The target is the HEPN domain-containing protein from an unclassified Candidatus Micrarchaeota, and the binder is a nanobody. Residues are numbered straight along each chain as shown, not by an antibody scheme.

Target sequence: MEKPDAGQASDWLRQAEADFIAAGHSALLGDFHVAVFSYQQAAEKALKAVLLAQGKNIKKTHDLNAIGRQTGLPKSMQDGARWLSNAYIQSRYGMVEDKIPAEAFTAKHSAKAAFAAEELITWCRKNIAKKK

Starting nanobody, the first baseline: EVQLVESGGGLVQPGGSLRLSCAASGRLFPRVVDGWFRQAPGQEREFVALIGGGLGLSDYSDSAKGRFTISRDNAKNTVYLQMNSLKPEDTGVYFCAAFVLGPEKSEYWGQGTQVTVSS

Folding the sequences together gives this model.
């Protein structure tokens, strides 16, 4: 079993931030389902960086609430994390009224995903910095 | 209704600098992504820079890297593009875009400001 360390937490946070930037590009280009997917990935990696900073093992899951509970994520952020986890599933596999995700996702979905991811990553940054 | 208004364009010599501003007129909900695009006559609009909400994470096109800086002043509800070492190839109309988390509309575009780099 591999021990977590601060260097790995920093690498995971760097990747989370890269995914957040990539999501912003997709949103500005109107590729909203890609943006939503990427915002969830950014939040997931940031939460996993917090787990590593806490000396905990990373679990293979996309469920942001499951990861968040392990990190101590405040209850106030859990609704956003739940929404974003569900939106991730819909952005990859969902079909609404015979529309594929590329047709069903809108600018509003992308903006909501961006906001949720920003709140989660902001919390993660503070909680990784506190460990230092 | 909220509008984005660009300013700061103009005529400048090669090697010069300009600072573009993108200010919101009226109440704007949280801005989650801001970007700058440009369009030269007869060409498609192209990406220049973005800034990701309150995290302050930014990225640039290859042509803008090292010369342009995007920034955001939340108190003034304004996004800036500092353009240094300007080249004739930077000539065009510059547009700002903002994605916001609001009840009615999520995507806003400015009307553009002209930048001309000419000797």
């Amino acid at each position: 079993m591999e021990k977590p360390d601060a260097g790995q937490a920093s690498d995971w946070l760097r990747q989370a931030e890269a995914d957040f930037i990539a999501a912003g590009h997709s949103a500005l280009l109107g590729d909203f389902h890609v943006a939503v997917f990427s915002y969830q990935q950014a939040a997931e990696k940031a939460l996993k960086a917090v787990l590593l900073a806490q000396g905990k093992n990373i679990k293979k899951t996309h469920d942001l609430n499951a990861i968040g509970r392990q990190t101590g994520l405040p209850k106030s952020m859990q609704d956003g994390a739940r929404w974003l986890s569900n939106a991730y599933i819909q952005s990859r596999y969902g079909m609404v009224e015979d529309k594929i995700p590329a047709e069903a996702f809108t600018a509003k979905h992308s903006a909501k995903a961006a906001f949720a991811a920003e709140e989660l990553i902001t919390w993660c940054r503070k909680n990784i910095a506190k460990k230092k | 209704e909220v509008q984005l208004v660009e300013s700061g364009g103009g005529l400048v010599q090669p090697g010069g600098s300009l600072r573009l501003s993108c200010a919101a007129s009226g109440r704007l909900f949280p801005r989650v992504v801001d970007g700058w695009f440009r369009q030269a006559p007869g060409q498609e609009r192209e990406f220049v820079a973005l800034i990701g909400g309150g995290l302050g994470l930014s990225d640039y096109s290859d042509s803008a890297k090292g010369r342009f800086t995007i920034s955001r002043d939340n108190a003034k509800n304004t996004v800036y593009l500092q353009m240094n070492s300007l080249k004739p190839e930077d000539t065009g109309v510059y547009f700002c875009a903002a994605f916001v988390l609001g009840p009615e509309k999520s995507e806003y575009w400015g009307q553009g400001t002209q930048v001309t780099v000419s000797s």

Nothing here is measured in a lab: the structures are computed, and each effect is called from how well a structure prediction model rates the interface.

## L57->M + S106->F

Does L57->M + S106->F do anything to binding at all? In the baseline, the binder's L57, in the second CDR loop, sits against E17, F20 and I21 of the target. The binder's S106, in the third CDR loop, rests on the target's A107.

Yes, it is predicted to weaken it, by a lot. The model can't settle on a placement for this mutant, so there are no new contacts to read. One possible reason is size: phenylalanine is far bulkier than serine. But the mutations come together, so neither can be blamed alone. The baseline stays.

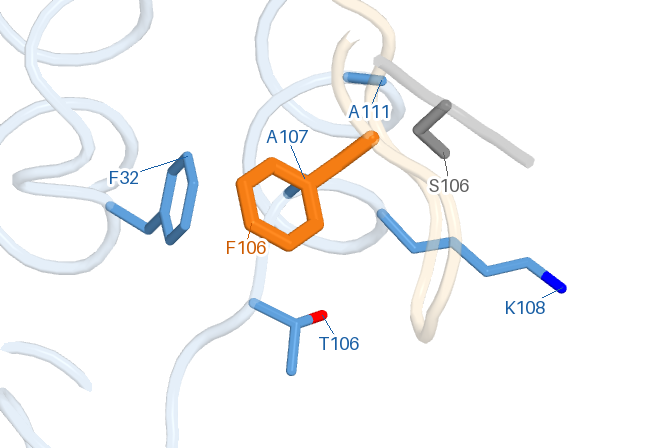
Close-up of S106->F laid onto the baseline's pose, with the old side chain in gray, the new one in orange and the target's F32, T106, A107, K108 and A111 in blue. Each close-up shows one of several predicted models, with close polar atoms joined by dashes; the text follows the consensus of the predictions, so the two can differ.

## D59->T

I would like to ask, if you don't mind, whether D59->T is bad news for the binding of the binder. D59 is in the nanobody's second CDR loop, where it packs against the target's I21 and hydrogen-bonds to the target's H25.

Yes, it's very bad news, by prediction. The mutant has no placement the model trusts. Threonine is smaller than aspartate and carries no charge, so it is probably a poorer partner for the histidine. The baseline is unchanged.

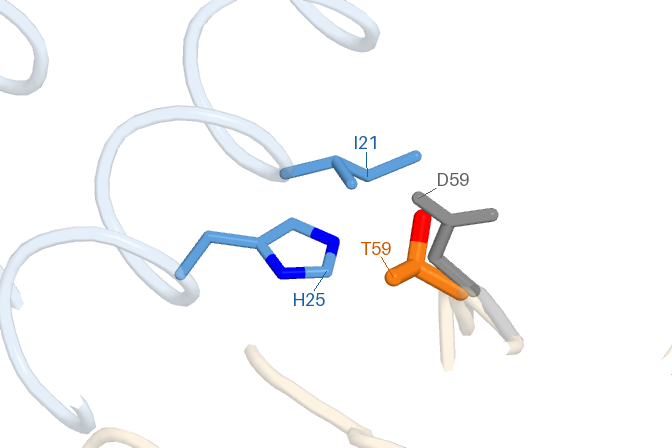
Close-up of D59->T laid onto the baseline's pose, with the target's I21 and H25.

## L50->Q

Quick q: does L50->Q make the binder bind the target better? The binder's L50, also in the second CDR loop, packs against H25 and L28 of the target.

No, it is predicted to bind far worse, even though Q50 gains something. Its side chain hydrogen-bonds to the backbone of the target's I21 and H25, and it still packs on H25 and L28. The binder's F37 also picks up L29. Elsewhere, though, L55 loses its backbone hydrogen bond to R125, and D59 loses its bond to H25. Perhaps a polar side chain is a poor trade in such a greasy spot. The baseline stays.

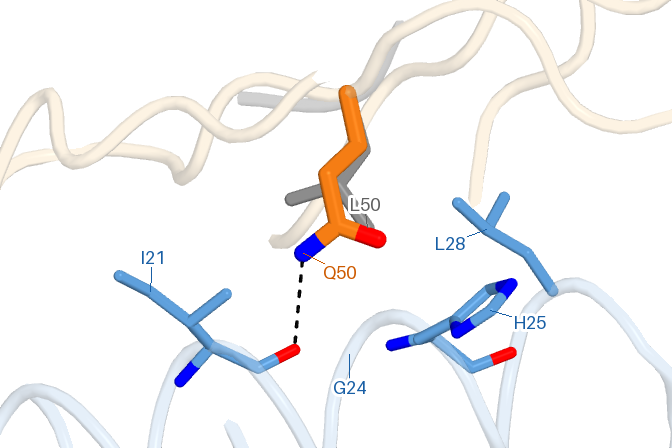
Close-up of L50->Q, with the target's I21, G24, H25 and L28.

## D34->A + G52->N

Does D34->A + G52->N do anything to binding at all? Neither old residue does much at the interface. The binder's D34, in the first CDR loop, only grazes the target's L28, and G52, in the second, only grazes F20.

Yes, it is predicted to weaken it badly. The model finds no reliable placement for the mutant. Such slight contacts don't explain so large a drop, and the pair can't tell us which mutation matters. We keep the baseline.

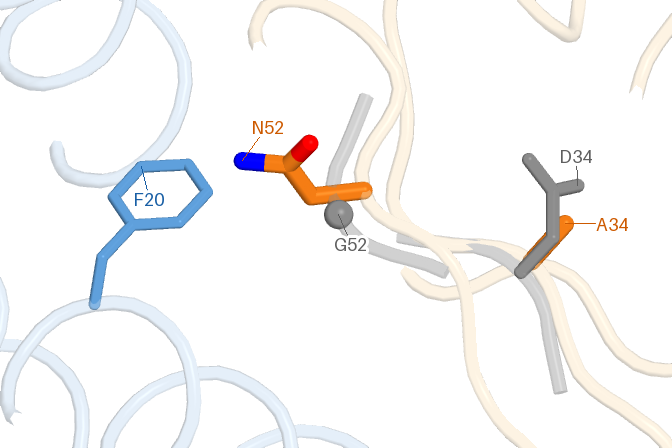
Close-up of G52->N and D34->A laid onto the baseline's pose, with the target's F20.

## L55->Y + A97->V

I would like to ask, if you don't mind, whether L55->Y + A97->V is bad news for the binding of the binder. L55, in the second CDR loop, is a busy residue: it packs on the target's F20, E118, I121, T122 and R125, and its backbone hydrogen-bonds to R125. A97, in the third loop, lightly brushes L28.

Yes, it's bad news, and the predicted loss is large. Y55 keeps only its packing on R125, while V97 now packs properly on L28. The whole pose shifts, and the binder's L57 lets go of F20. Tyrosine, larger and more polar than leucine, may not fit where L55 sat, though A97->V could contribute too. The baseline holds.

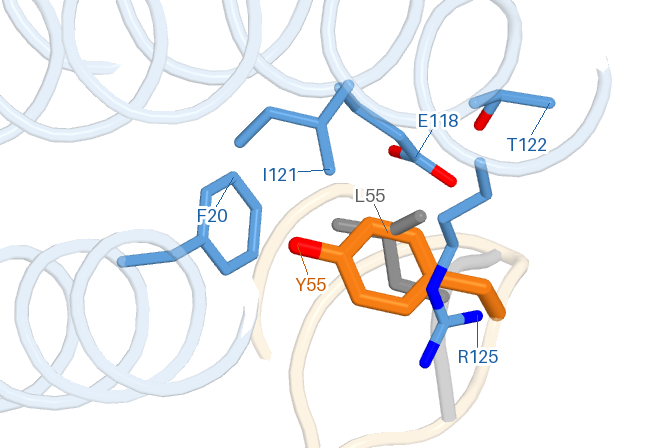
Close-up of L55->Y, with the target's F20, E118, I121, T122 and R125.

## V32->W + G54->H

Quick q: does V32->W + G54->H make the binder bind the target better? V32, in the nanobody's first CDR loop, packs on the target's A111, A114 and F115. G54, in the second, gives a backbone hydrogen bond to E118.

No, it is expected to bind much worse, with no placement the model stands behind. Both new side chains are far bigger than the ones they replace, so crowding is a fair guess, but the two effects can't be separated. The baseline doesn't move.

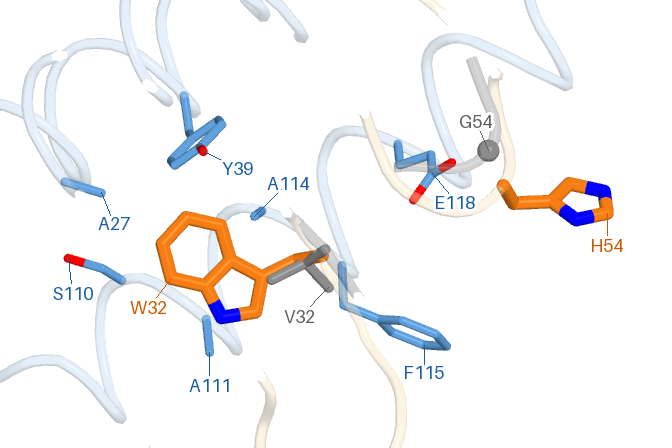
Close-up of V32->W and G54->H, with the target's A27, Y39, S110, A111, A114, F115 and E118.

## L55->Y + L57->Y

Does L55->Y + L57->Y do anything to binding at all? Here two neighboring leucines of the second CDR loop change together. In the baseline, L55 covers F20, E118, I121, T122 and R125 of the target and bonds to R125 through its backbone, while L57 packs on E17, F20 and I21.

Yes, it is predicted to weaken it severely, and the model loses any dependable pose. Two tyrosines bring extra bulk and polar hydroxyls to a largely greasy patch, which may be the trouble. Which one does more harm is open. The baseline stays.

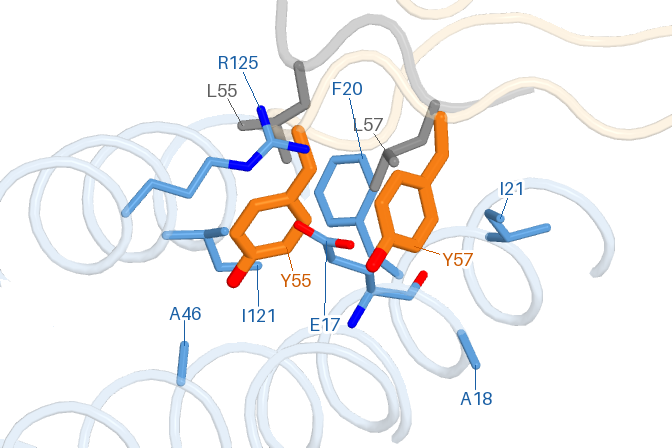
Close-up of L55->Y and L57->Y laid onto the baseline's pose, with the target's E17, A18, F20, I21, A46, I121 and R125.

## G102->Y

I would like to ask, if you don't mind, whether G102->Y is bad news for the binding of the binder. G102 is in the nanobody's third CDR loop and comes only faintly near the target's K108.

Yes, it's bad news: predicted binding drops plainly, though less than in the mutants so far. Y102 comes no closer to K108 than the glycine did, so the big new side chain earns nothing there. The contacts don't explain the loss itself. The baseline remains.

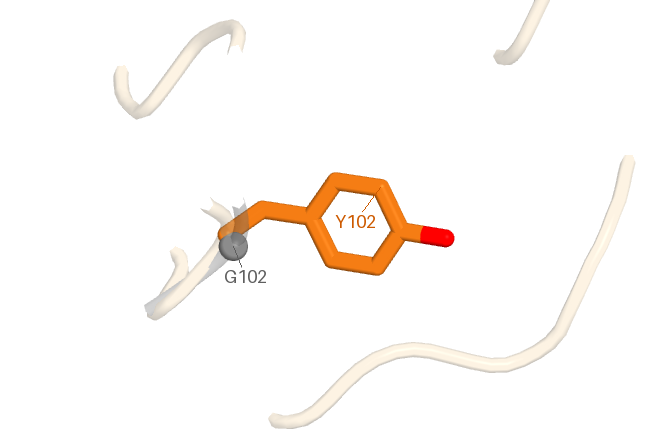
Close-up of G102->Y, where no target residue is close enough to be drawn.

## V32->Y + G54->K

Quick q: does V32->Y + G54->K make the binder bind the target better? We are back at two familiar positions: V32 against the target's A111, A114 and F115, and G54 with its backbone hydrogen bond to E118. On paper, a lysine near an acidic residue sounds attractive.

No, it is predicted to bind far worse, again without a pose to trust. Any pull between the lysine and E118 evidently doesn't rescue the mutant. Size may be the problem once more, since both new side chains are much larger, but the pair hides which one matters. No change of baseline.

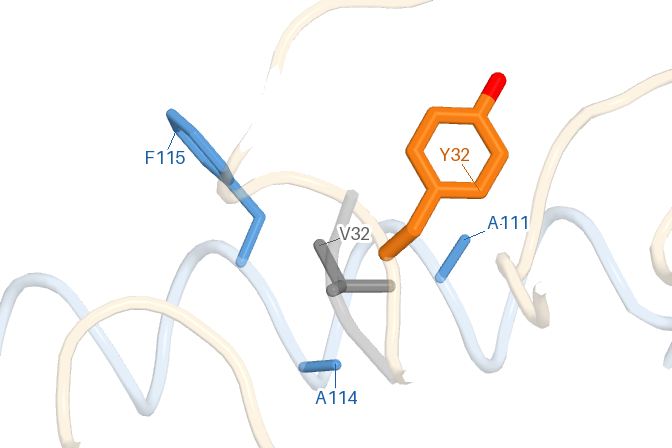
Close-up of V32->Y laid onto the baseline's pose, with the target's A111, A114 and F115.

## V100->N + S106->I

Does V100->N + S106->I do anything to binding at all? Both residues belong to the binder's third CDR loop. V100 just skims the target's A111, and S106 packs on A107.

Yes, it is predicted to weaken it greatly, and no convincing placement comes out. Asparagine is more polar than valine, and isoleucine is bulkier than serine; either could hurt, and this mutant can't say which does. The baseline carries on.

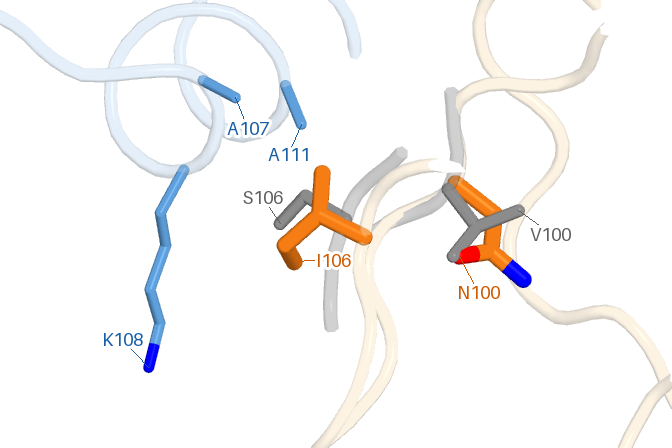
Close-up of S106->I and V100->N, with the target's A107, K108 and A111.

## F99->L

I would like to ask, if you don't mind, whether F99->L is bad news for the binding of the binder. F99, in the third CDR loop, packs its aromatic ring on the target's A27, L28, F32 and A107.

No, it's good news: predicted binding improves plainly. L99 gives up all four of those contacts and packs on S110 and A111 instead, while the binder's F37 gains L29. Leucine is smaller but still greasy, so it may simply fit better here. This mutant becomes the new baseline.

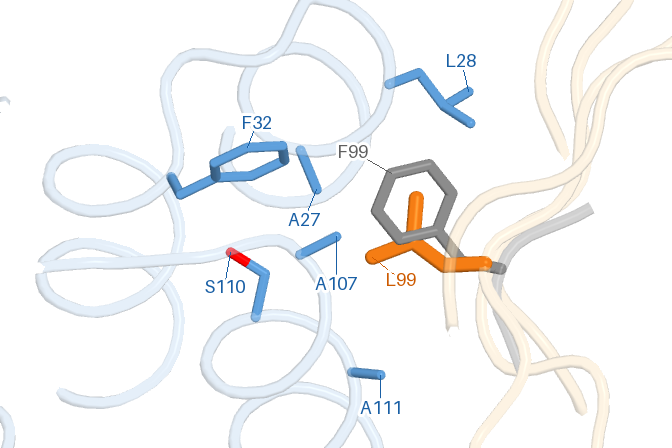
Close-up of F99->L, with the target's A27, L28, F32, A107, S110 and A111.

## V32->T

Quick q: does V32->T make the binder bind the target better? This time position 32 changes alone. V32 still packs on the target's A111, A114 and F115.

No, predicted binding stays about the same. T32 keeps all three contacts. Threonine is close to valine in size, which probably explains why so little changes, despite its added hydroxyl. With nothing gained, the baseline stays.

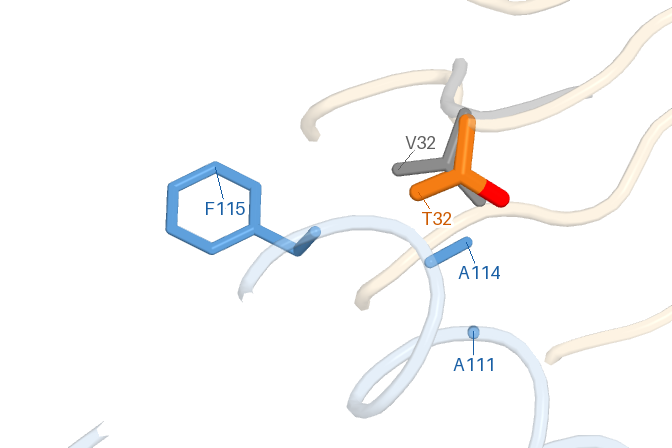
Close-up of V32->T, with the target's A111, A114 and F115.

## L99->P

Does L99->P do anything to binding at all? The baseline's L99, in the third CDR loop, packs on the target's S110 and A111.

Yes, it is predicted to weaken it, plainly. P99 moves over to A27 and L28, two residues the original phenylalanine also touched. Meanwhile the binder's L101 loses K112 and F115, and P103 loses its backbone hydrogen bond to K108. Proline is rigid, so it may force the loop into a less suitable shape. The baseline keeps its leucine.

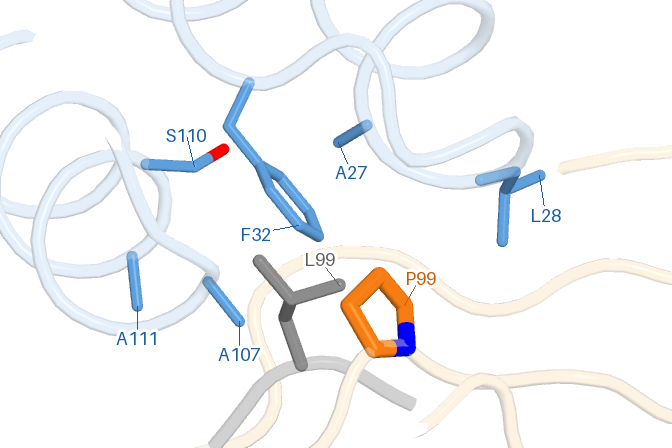
Close-up of L99->P, with the target's A27, L28, F32, A107, S110 and A111.

## L50->I + L57->V

I would like to ask, if you don't mind, whether L50->I + L57->V is bad news for the binding of the binder. L50 packs on the target's H25 and L28, and L57 on E17, F20 and I21.

No, it's neither good nor bad, by prediction. I50 reaches I21 and G24 as well as H25 and L28, while V57 keeps E17 and I21 but drops F20. All four side chains are greasy, which probably keeps the change small. The baseline stands.

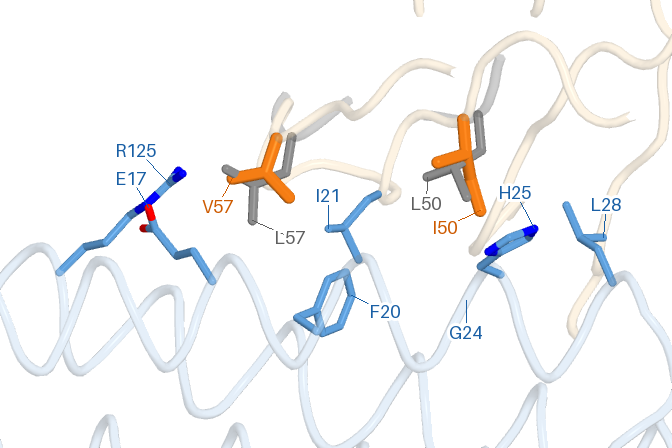
Close-up of L50->I and L57->V, with the target's E17, F20, I21, G24, H25, L28 and R125.

## G52->P + E107->L

Quick q: does G52->P + E107->L make the binder bind the target better? G52, in the second CDR loop, barely meets the target's F20. The binder's E107, in the third, has only loose contact with L28, F32 and A107 of the target.

Yes, predicted binding goes up plainly. P52 now packs on F20 and I21, and L107 on L28 and F32. L50 gains I21 and G24, and the binder's E104 forms a salt bridge with K108. There are losses too: V32 lets go of A111, L57 of F20 and L101 of K112. Swapping a charged side chain for a greasy one beside L28 and F32 makes sense, but the two mutations share the credit. This mutant becomes the baseline.

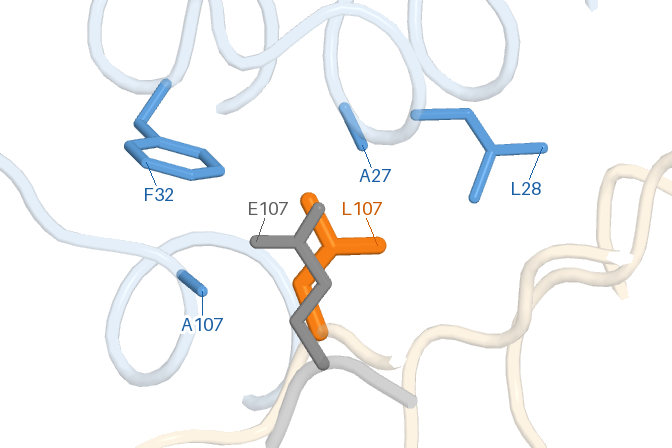
Close-up of E107->L, with the target's A27, L28, F32 and A107.

## The best design

The last baseline is the best design overall. It differs from the start by F99->L, G52->P and E107->L, and is predicted to bind better than the starting nanobody.

Final nanobody: EVQLVESGGGLVQPGGSLRLSCAASGRLFPRVVDGWFRQAPGQEREFVALIPGGLGLSDYSDSAKGRFTISRDNAKNTVYLQMNSLKPEDTGVYFCAALVLGPEKSLYWGQGTQVTVSS

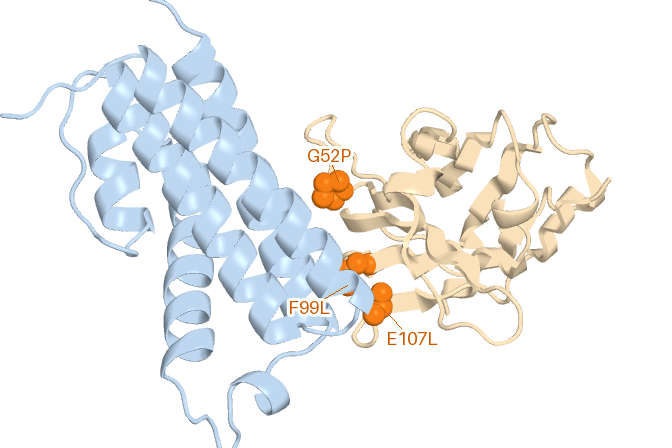
The whole final complex, with the target in pale blue, the binder in pale orange and the side chains that differ from the start as orange spheres.

## What this target wants from a binder

The predictions favor greasy, well-fitted side chains from the second and third CDR loops, plus a few polar contacts.

In the second loop, position 50 wants an aliphatic residue: leucine serves, isoleucine is tolerated alongside V57, and glutamine is strongly disfavored. Leucine looks best at 55, since both mutants with tyrosine there fall far behind, though each carries a second mutation. Position 57 accepts leucine, or valine alongside I50. Keep the aspartate at 59, which pairs with the target's H25. Proline at 52 looks promising, but was only seen together with L107.

In the third loop, leucine at 99 beats both phenylalanine and proline. Leucine at 107 suits the greasy surface of L28 and F32, with the same caveat about its partner. E104 can pair with K108. Glycine is safer than tyrosine at 102, and a small serine looks safer at 106, although the larger residues there were only tried in pairs.

In the first loop, valine or threonine works at 32. Be wary of large aromatics there and of large side chains at 54, where glycine's backbone bonds to E118; those were only changed together, so the blame is shared.